Mutating a minibinder against a carboxymuconolactone decarboxylase-like protein

The target is a carboxymuconolactone decarboxylase-like domain-containing protein. Its site is mostly helical, with a few loop residues, and mixes aromatic, aliphatic and charged side chains.

Target sequence: MTSVNLGEQHPSVYQNLMMLDAGVKAALETAGVDPLLVELVKIRVSQLNGCAFCLRLHTRAALAKGESADRLAVVAAWWESQYFSDKERAALALAEQVTALAVPDRRAWDDGSLTDVQVSAIGWLATVMNAWNRVAITSHYPVAP

Starting 63-residue minibinder: SMLEKLKELAKITDPDSQPGYSIKRAIELAEKVKNASEEEKKELLEKGKKHPYEFVKALAESL

Co-folded model of the target and the binder:
């Protein structure tokens, strides 16, 4: 069955999402968010949404940036591991809240580990990553060996 | 040209993002075609025209 590709059908809409992504990247850099932490957030959001394309892409990007296989192996259960700093744990909790929109535990990430500008940049990162996951999944991007 | 457009987009796109990966693959196709025999070029373009990634397909169709 032929799948519909969202970027092919609406290239200008896709390009606007690219521009938003570029703005979020700039905000993260200005806020001083570690590029490895950016990849961890992208991976965690992609795990929650089940986006295989984005999982492979960002796992490879994280490893290329020097991330360890052990940390990636356990990030799906980060709360059960001592591999993640207070800052990393706050960012991961925020990303999960943005993705799941869970109401009762909105303050799991609000422990002071992140500045206001870092909270905002990471919140935007999680938001745009959710959009990319949906584009890839809805467009049925192949993930072949 | 489509290749020139993609190279400009690549300058402002995170290569580790979903669109950046697609642009990278498209530019790689253009380089393979540039260095290919006529028979290889034909095969590369036919495969590229059926490629599911937006920029790869667009590039192949432009060549």

All structures and binding effects here are computed, and none has been measured. Each candidate is made from the current lead, initially the starting design. Mutations always refer to the binder.

Candidate 1 combines D14A, Q18R, Y21K and F55L. Loop residue D14 forms a salt bridge with target K42. In helix 2, Q18 touches target F53, W132 and Y141, and Y21 touches target F53 and L57. In helix 4, F55 meets target Y14 and M18. If I had to sum up the prediction, it'd be far worse. No reliable pose emerges, and no single mutation can be blamed.

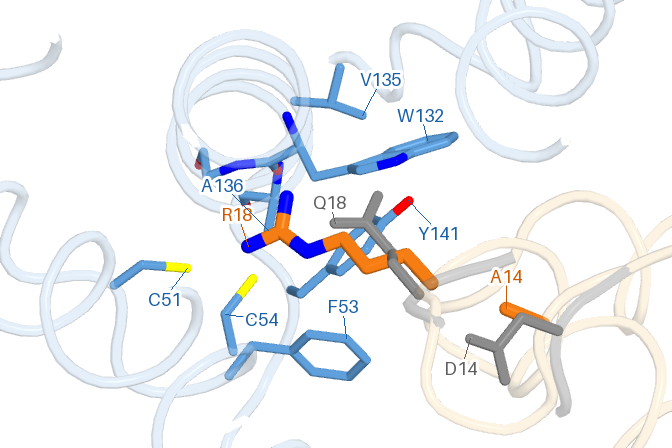
Q18R and D14A overlaid on the earlier pose near target F53, W132 and Y141, with old side chains gray, new ones orange and target residues blue. In every panel, a dashed line is a polar contact in that particular model; the discussion ignores those that don't recur across predictions.

Candidate 2 is P19S, replacing a helix 2 proline that rests against target Y14, M18 and W132. If it is introduced, binding is expected to weaken sharply. The complex becomes uncertain, perhaps because little serine cannot replace the ring's nonpolar contact.

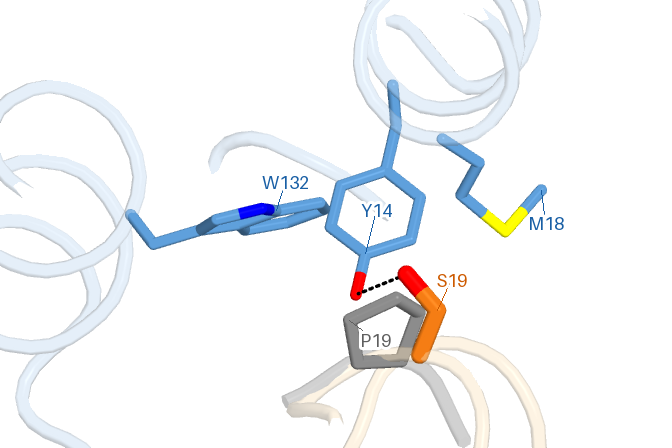
P19S beside target Y14, M18 and W132.

Candidate 3, P19Q, puts glutamine against the same patch. Taken on its own, it appears to strongly disfavor modelled binding. The model finds no convincing placement, so a flexible amide may fit poorly in these surroundings.

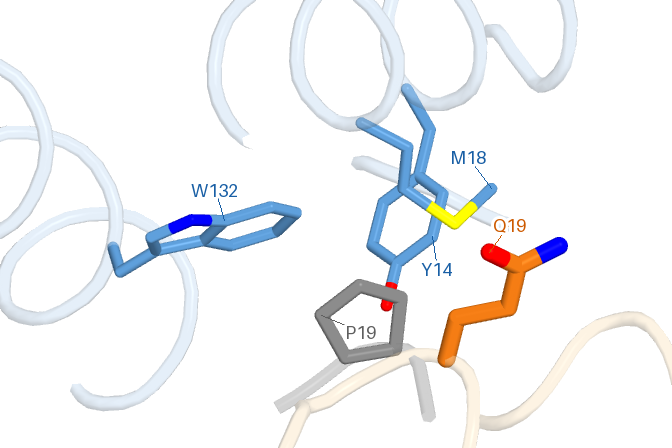
P19Q with target Y14, M18 and W132.

Candidate 4 pairs D16L with Y21K. Loop residue D16 touches target A61, salt-bridges target K65 and hydrogen-bonds through its backbone to target H58, while Y21 covers target F53 and L57. The predicted annotation is strongly affinity-reducing. There is no dependable pose, and losing either the charge pair or the aromatic packing could matter.

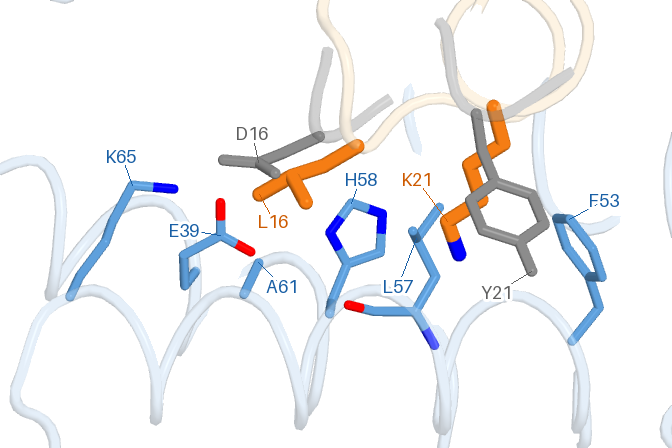
D16L and Y21K overlaid on the earlier pose near target F53, L57, H58 and K65.

Candidate 5, P19D, swaps the proline facing target Y14, M18 and W132 for an acid. Predicted affinity falls steeply relative to the current lead. The binding mode is unresolved, though burying a carboxylate among those side chains would probably be costly.

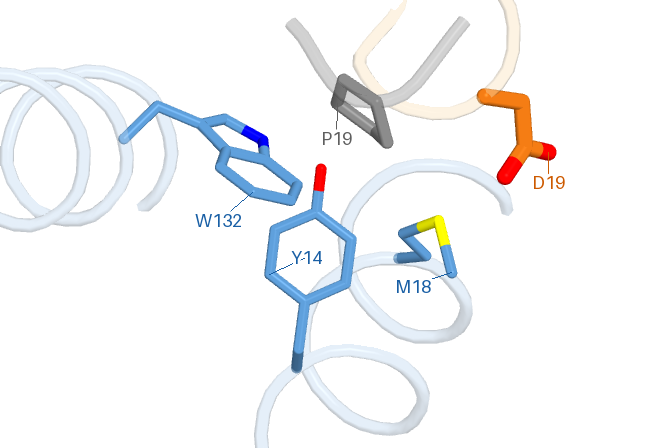
P19D next to target Y14, M18 and W132.

Candidate 6 carries L9K, D14G, I23V and P52S. L9 in helix 1 contacts target M18, which I23 in helix 2 only grazes, and D14 pairs with target K42. Loop residue P52 touches target P142 and makes a backbone hydrogen bond to target N5. From what the model says, this set likely diminishes binding greatly. Without a trustworthy structure, the cause stays open.

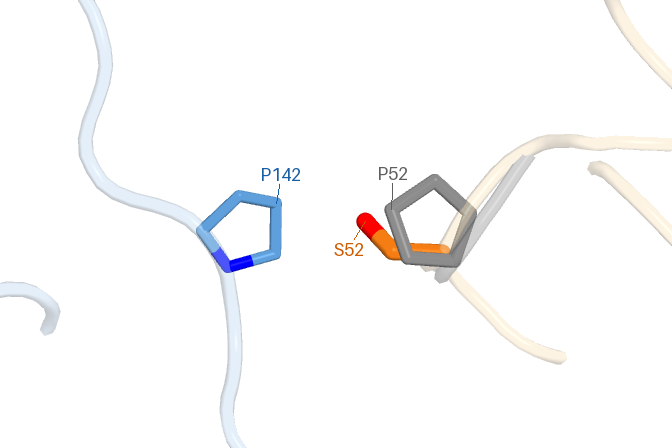
P52S overlaid on the earlier pose beside target P142.

Candidate 7 combines S17M, Q18L, Y53V and K57N. Loop residue S17 brushes target D21, L57 and H58, and Q18 hydrogen-bonds to target Y141. Loop residue Y53 lies against target F53 and P142, and K57 in helix 4 salt-bridges target E8. Summed up briefly, the prediction is much worse. No clear pose survives, and the individual effects cannot be separated.

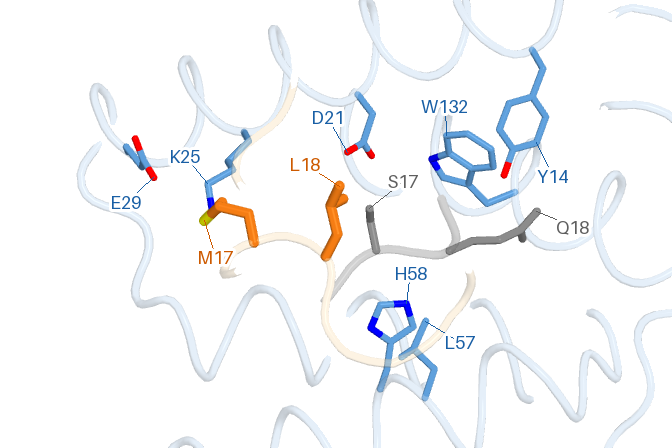
Q18L and S17M overlaid on the earlier pose near target D21, L57, H58 and W132.

Candidate 8 carries P19Q, S22M, E54F and F55M. P19 and F55 both touch target Y14 and M18, while S22 in helix 2 has no consistent partner. E54 in helix 4 contacts target N5, G7 and Y14 and hydrogen-bonds to target Y141. With these introduced, binding is predicted to improve, and this becomes the current lead.

Q19 keeps the proline's contacts and hydrogen-bonds to target D21. M22 reaches target Y141, F54 lies against target N5, G7, E8 and Y14, and M55 retains target Y14. Q18 gains a hydrogen bond to the backbone of target W132. Since P19Q alone fares badly, the added nonpolar packing may be what accommodates it.

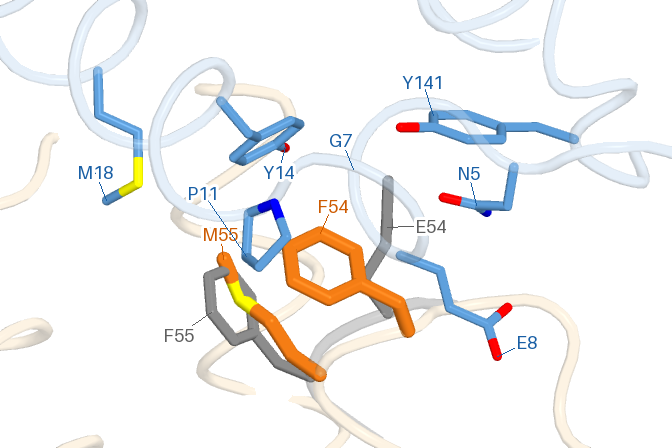
E54F and F55M among target N5, G7, E8, Y14 and M18.

Candidate 9 combines Q18E, Y21R, M22E and Y53H. Binder Q18, Y21 and Y53 all touch target F53, and M22 touches target Y141. Taken together, they appear to heavily disfavor computed binding. The model cannot settle on a pose, plausibly because so much new charge suits an aromatic surface poorly.

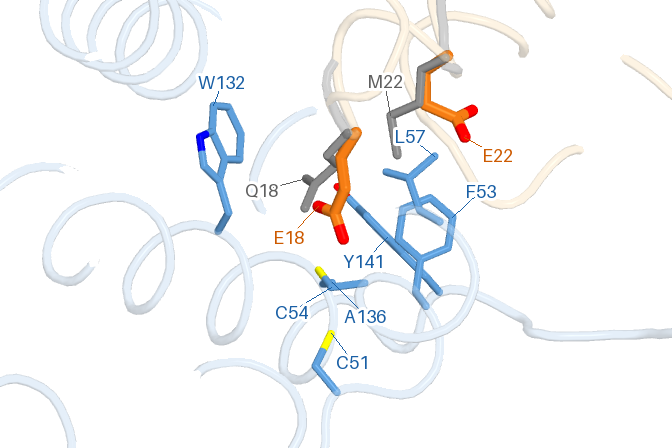
Q18E and M22E overlaid on the earlier pose near target F53, W132 and Y141.

Candidate 10 pairs T13W with Q18I. Loop residue T13 skims target M18, while Q18 hydrogen-bonds to target Y14, Y141 and the W132 backbone. I'd annotate the prediction as severely affinity-reducing. No credible complex results; tryptophan's bulk or isoleucine's branching near the backbone could be responsible.

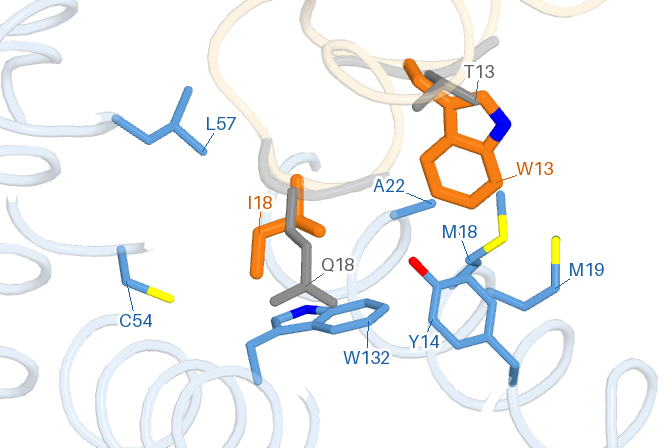
Q18I and T13W with target Y14, M18, L57 and W132.

Candidate 11 is Q18R with Y21D, altering that same glutamine and the tyrosine on target F53 and L57. Predicted affinity stays about level, so the current lead stands. R18 holds target F53 and Y141, including a hydrogen bond to the latter, while binder D21 has no lasting contact. Packing on target P142 is lost, but binder I12, M22 and I23 pick up target A22, Y14 and M18 respectively, which may compensate.

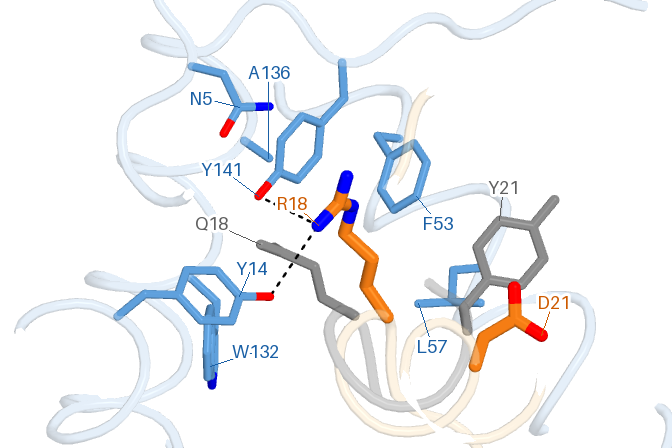
Q18R and Y21D near target F53, L57, W132 and Y141.

Candidate 12 pairs Q19I with P52R. Q19 hydrogen-bonds to target D21, and P52 sits against target N5 and P142. Going by the model, the pair likely weakens binding a great deal. Placement is unreliable, possibly through loss of the amide or of the proline's loop rigidity.

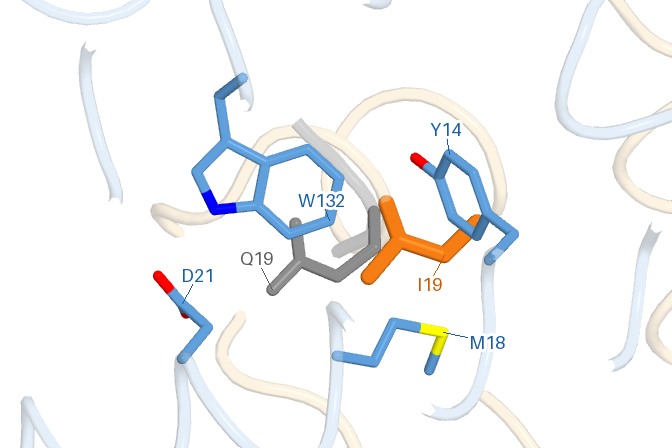
Q19I beside target Y14, M18, D21 and W132.

Candidate 13 carries Q18Y, M22L, F54R and K57N. Q18 and M22 share target Y141, while F54 and K57 share target E8. My short verdict on the prediction is far worse. There is no firm pose to inspect, though crowding at position 18 or losing K57's salt bridge might contribute.

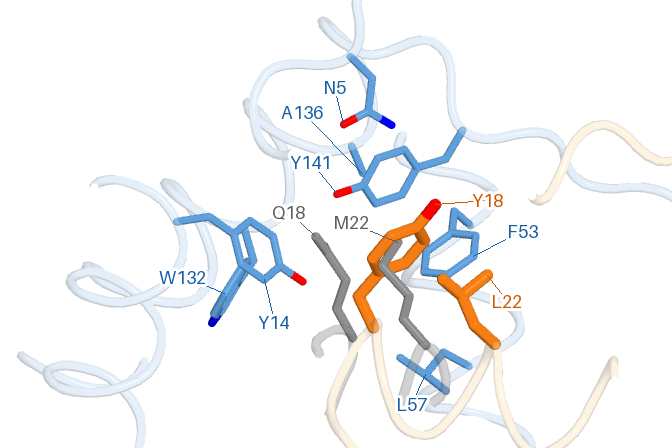
Q18Y and M22L among target Y14, F53, W132 and Y141.

Candidate 14 is Q18L alone, removing the amide that hydrogen-bonds to target Y14, W132 and Y141. If it goes in, modelled binding improves, and it joins the current lead. L18 still contacts target F53, W132 and Y141. M22 gains target F53 and M55 gains target M18, while Q19 loses target Y14. Leucine probably fills this aromatic pocket without the cost of stripping water from an amide.

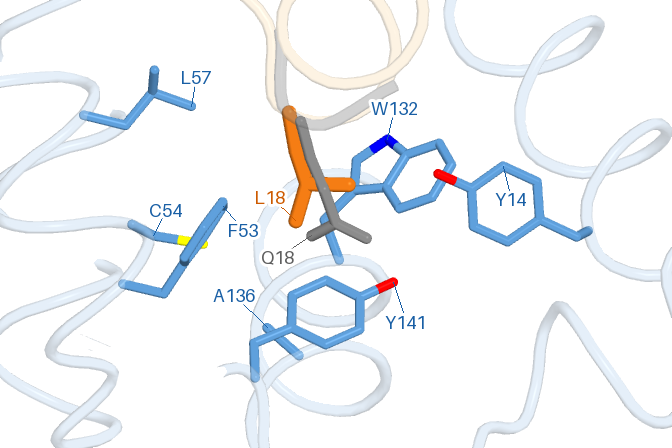
Q18L surrounded by target Y14, F53, W132 and Y141.

Candidate 15 pairs D14E with L59I. D14 touches target K25 and salt-bridges target K42, while L59 in helix 4 has no regular target contact. As a pair, they appear to disfavor predicted binding. E14 moves its salt bridge to target K25, and I59 stays off the interface. The longer acid may fit this loop less comfortably.

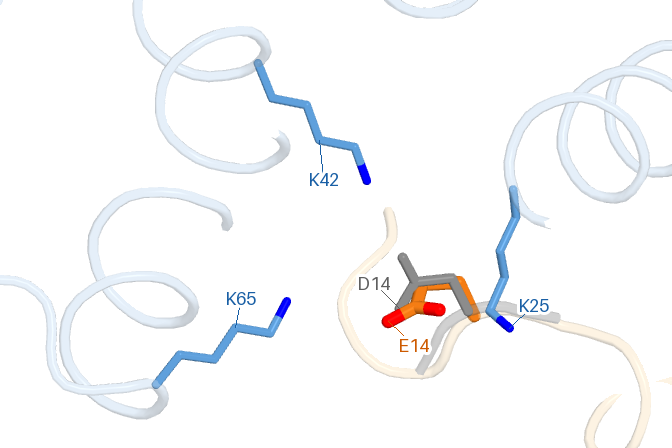
D14E with target K25, K42 and K65.

Candidate 16, Y53F, removes the hydroxyl from the binder ring lying on target F53 and P142. Its computed annotation is affinity-reducing. The ring keeps both partners, while M22 loses target F53 and Q19 regains target Y14. These contacts don't clearly explain the drop.

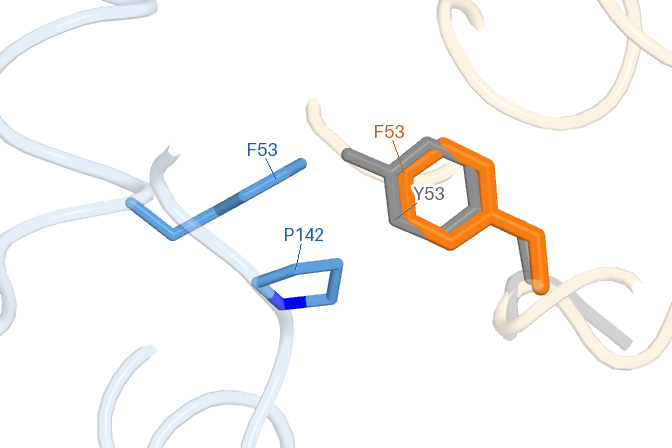
Binder Y53F against target F53 and P142.

Candidate 17 is D14E alone, lengthening the acid beside target K25 and K42. Relative to the current lead, expected affinity falls a long way. No secure pose is found, which suggests that conserving charge is not enough here.

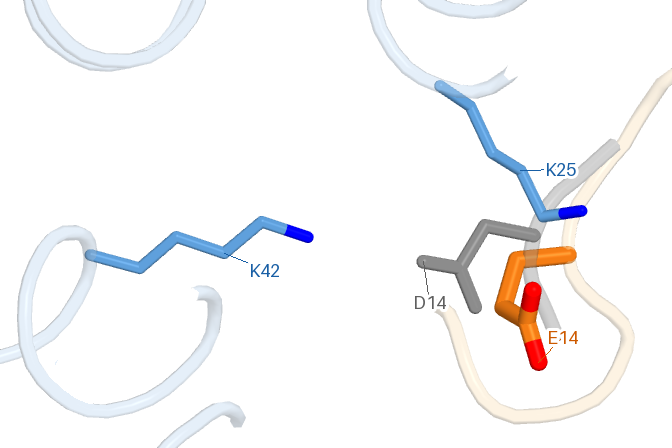
D14E near target K25 and K42.

Candidate 18 combines D14E and Y53F, changing the partners of target K42 and P142 respectively. The model says this likely diminishes binding severely. The complex is again uncertain, consistent with each mutation's separate result.

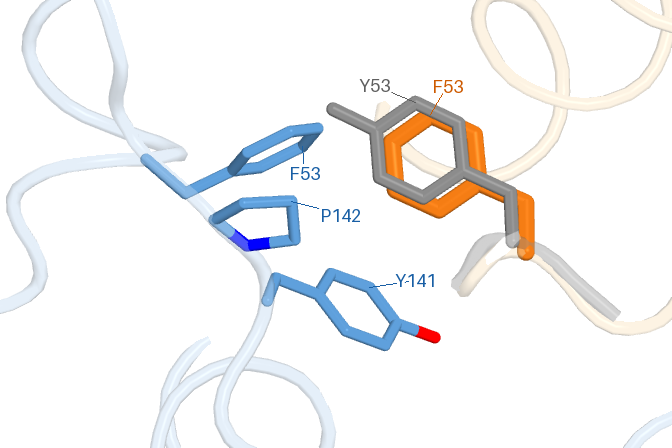
Binder Y53F beside target F53, Y141 and P142.

Candidate 19 pairs D14E with G48L. D14 contacts target K25 and K42, while G48 in helix 3 has no stable target partner. In a word, the prediction is better, and this becomes the current lead.

The pose shifts, with E14 touching target K25 without a salt bridge and L48 staying off the interface. D16 gains a salt bridge to target K25, L18 reaches target L57, and Q19 hydrogen-bonds to target Y14. Binder L9, D16 and L18 let go of target M18, A61 and Y141 respectively. Comparison with candidate 17 credits G48L, at least alongside E14. Leucine may stabilize helix 3 or alter the binder's internal packing.

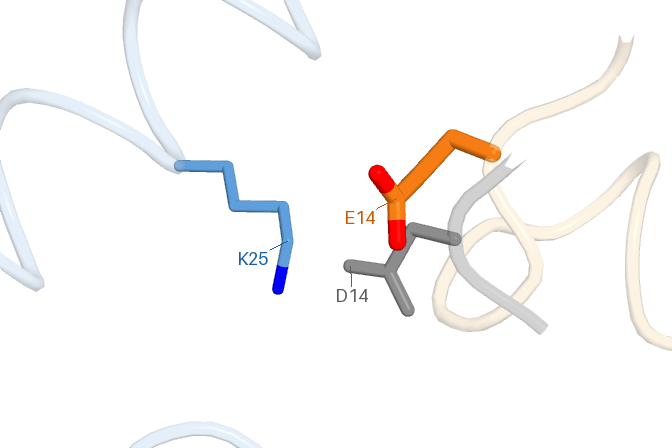
D14E beside target K25, with the earlier binder overlaid on this candidate's pose.

Candidate 19 is the best overall, with far better predicted binding than the start and a confidently modelled interface. It carries D14E, Q18L, P19Q, S22M, G48L, E54F and F55M.

Final sequence: SMLEKLKELAKITEPDSLQGYMIKRAIELAEKVKNASEEEKKELLEKLKKHPYFMVKALAESL

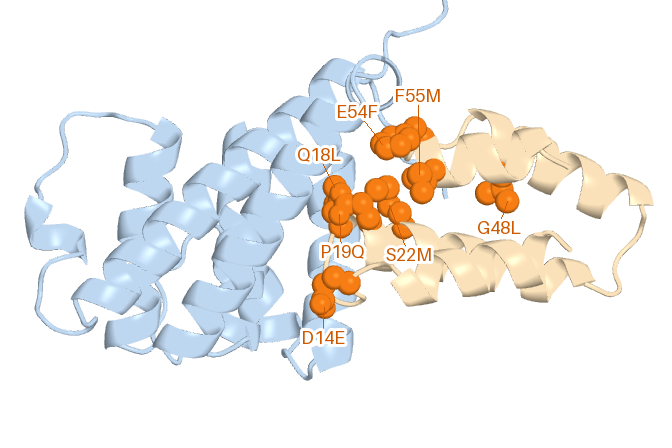
The whole final complex, with the target pale blue, the binder pale orange and side chains that differ from the start as orange spheres.

The predictions favor a largely nonpolar helix 2, with L18 on target L57 and W132, Y21 on target L57 and A61, and M22 on target F53. Position 19 needs to cover target Y14, M18 and W132, using proline or, with suitable accompanying mutations, glutamine. Alongside, P52 meets target N5, F53, Y141 and P142, Y53 meets target Y14, and F54 spans target G7, E8, P11 and Y14. At the edges, the favored design matches charges, with D16 against target K25 and K65 and K57 against target E8.

The predictions argue against lone polar replacements of P19, loading the aromatic face with several charges at once, and trimming Y53 to phenylalanine. Position 14 does better as aspartate than glutamate unless G48L comes too, so even a conservative interface mutation is best judged together with the scaffold behind it.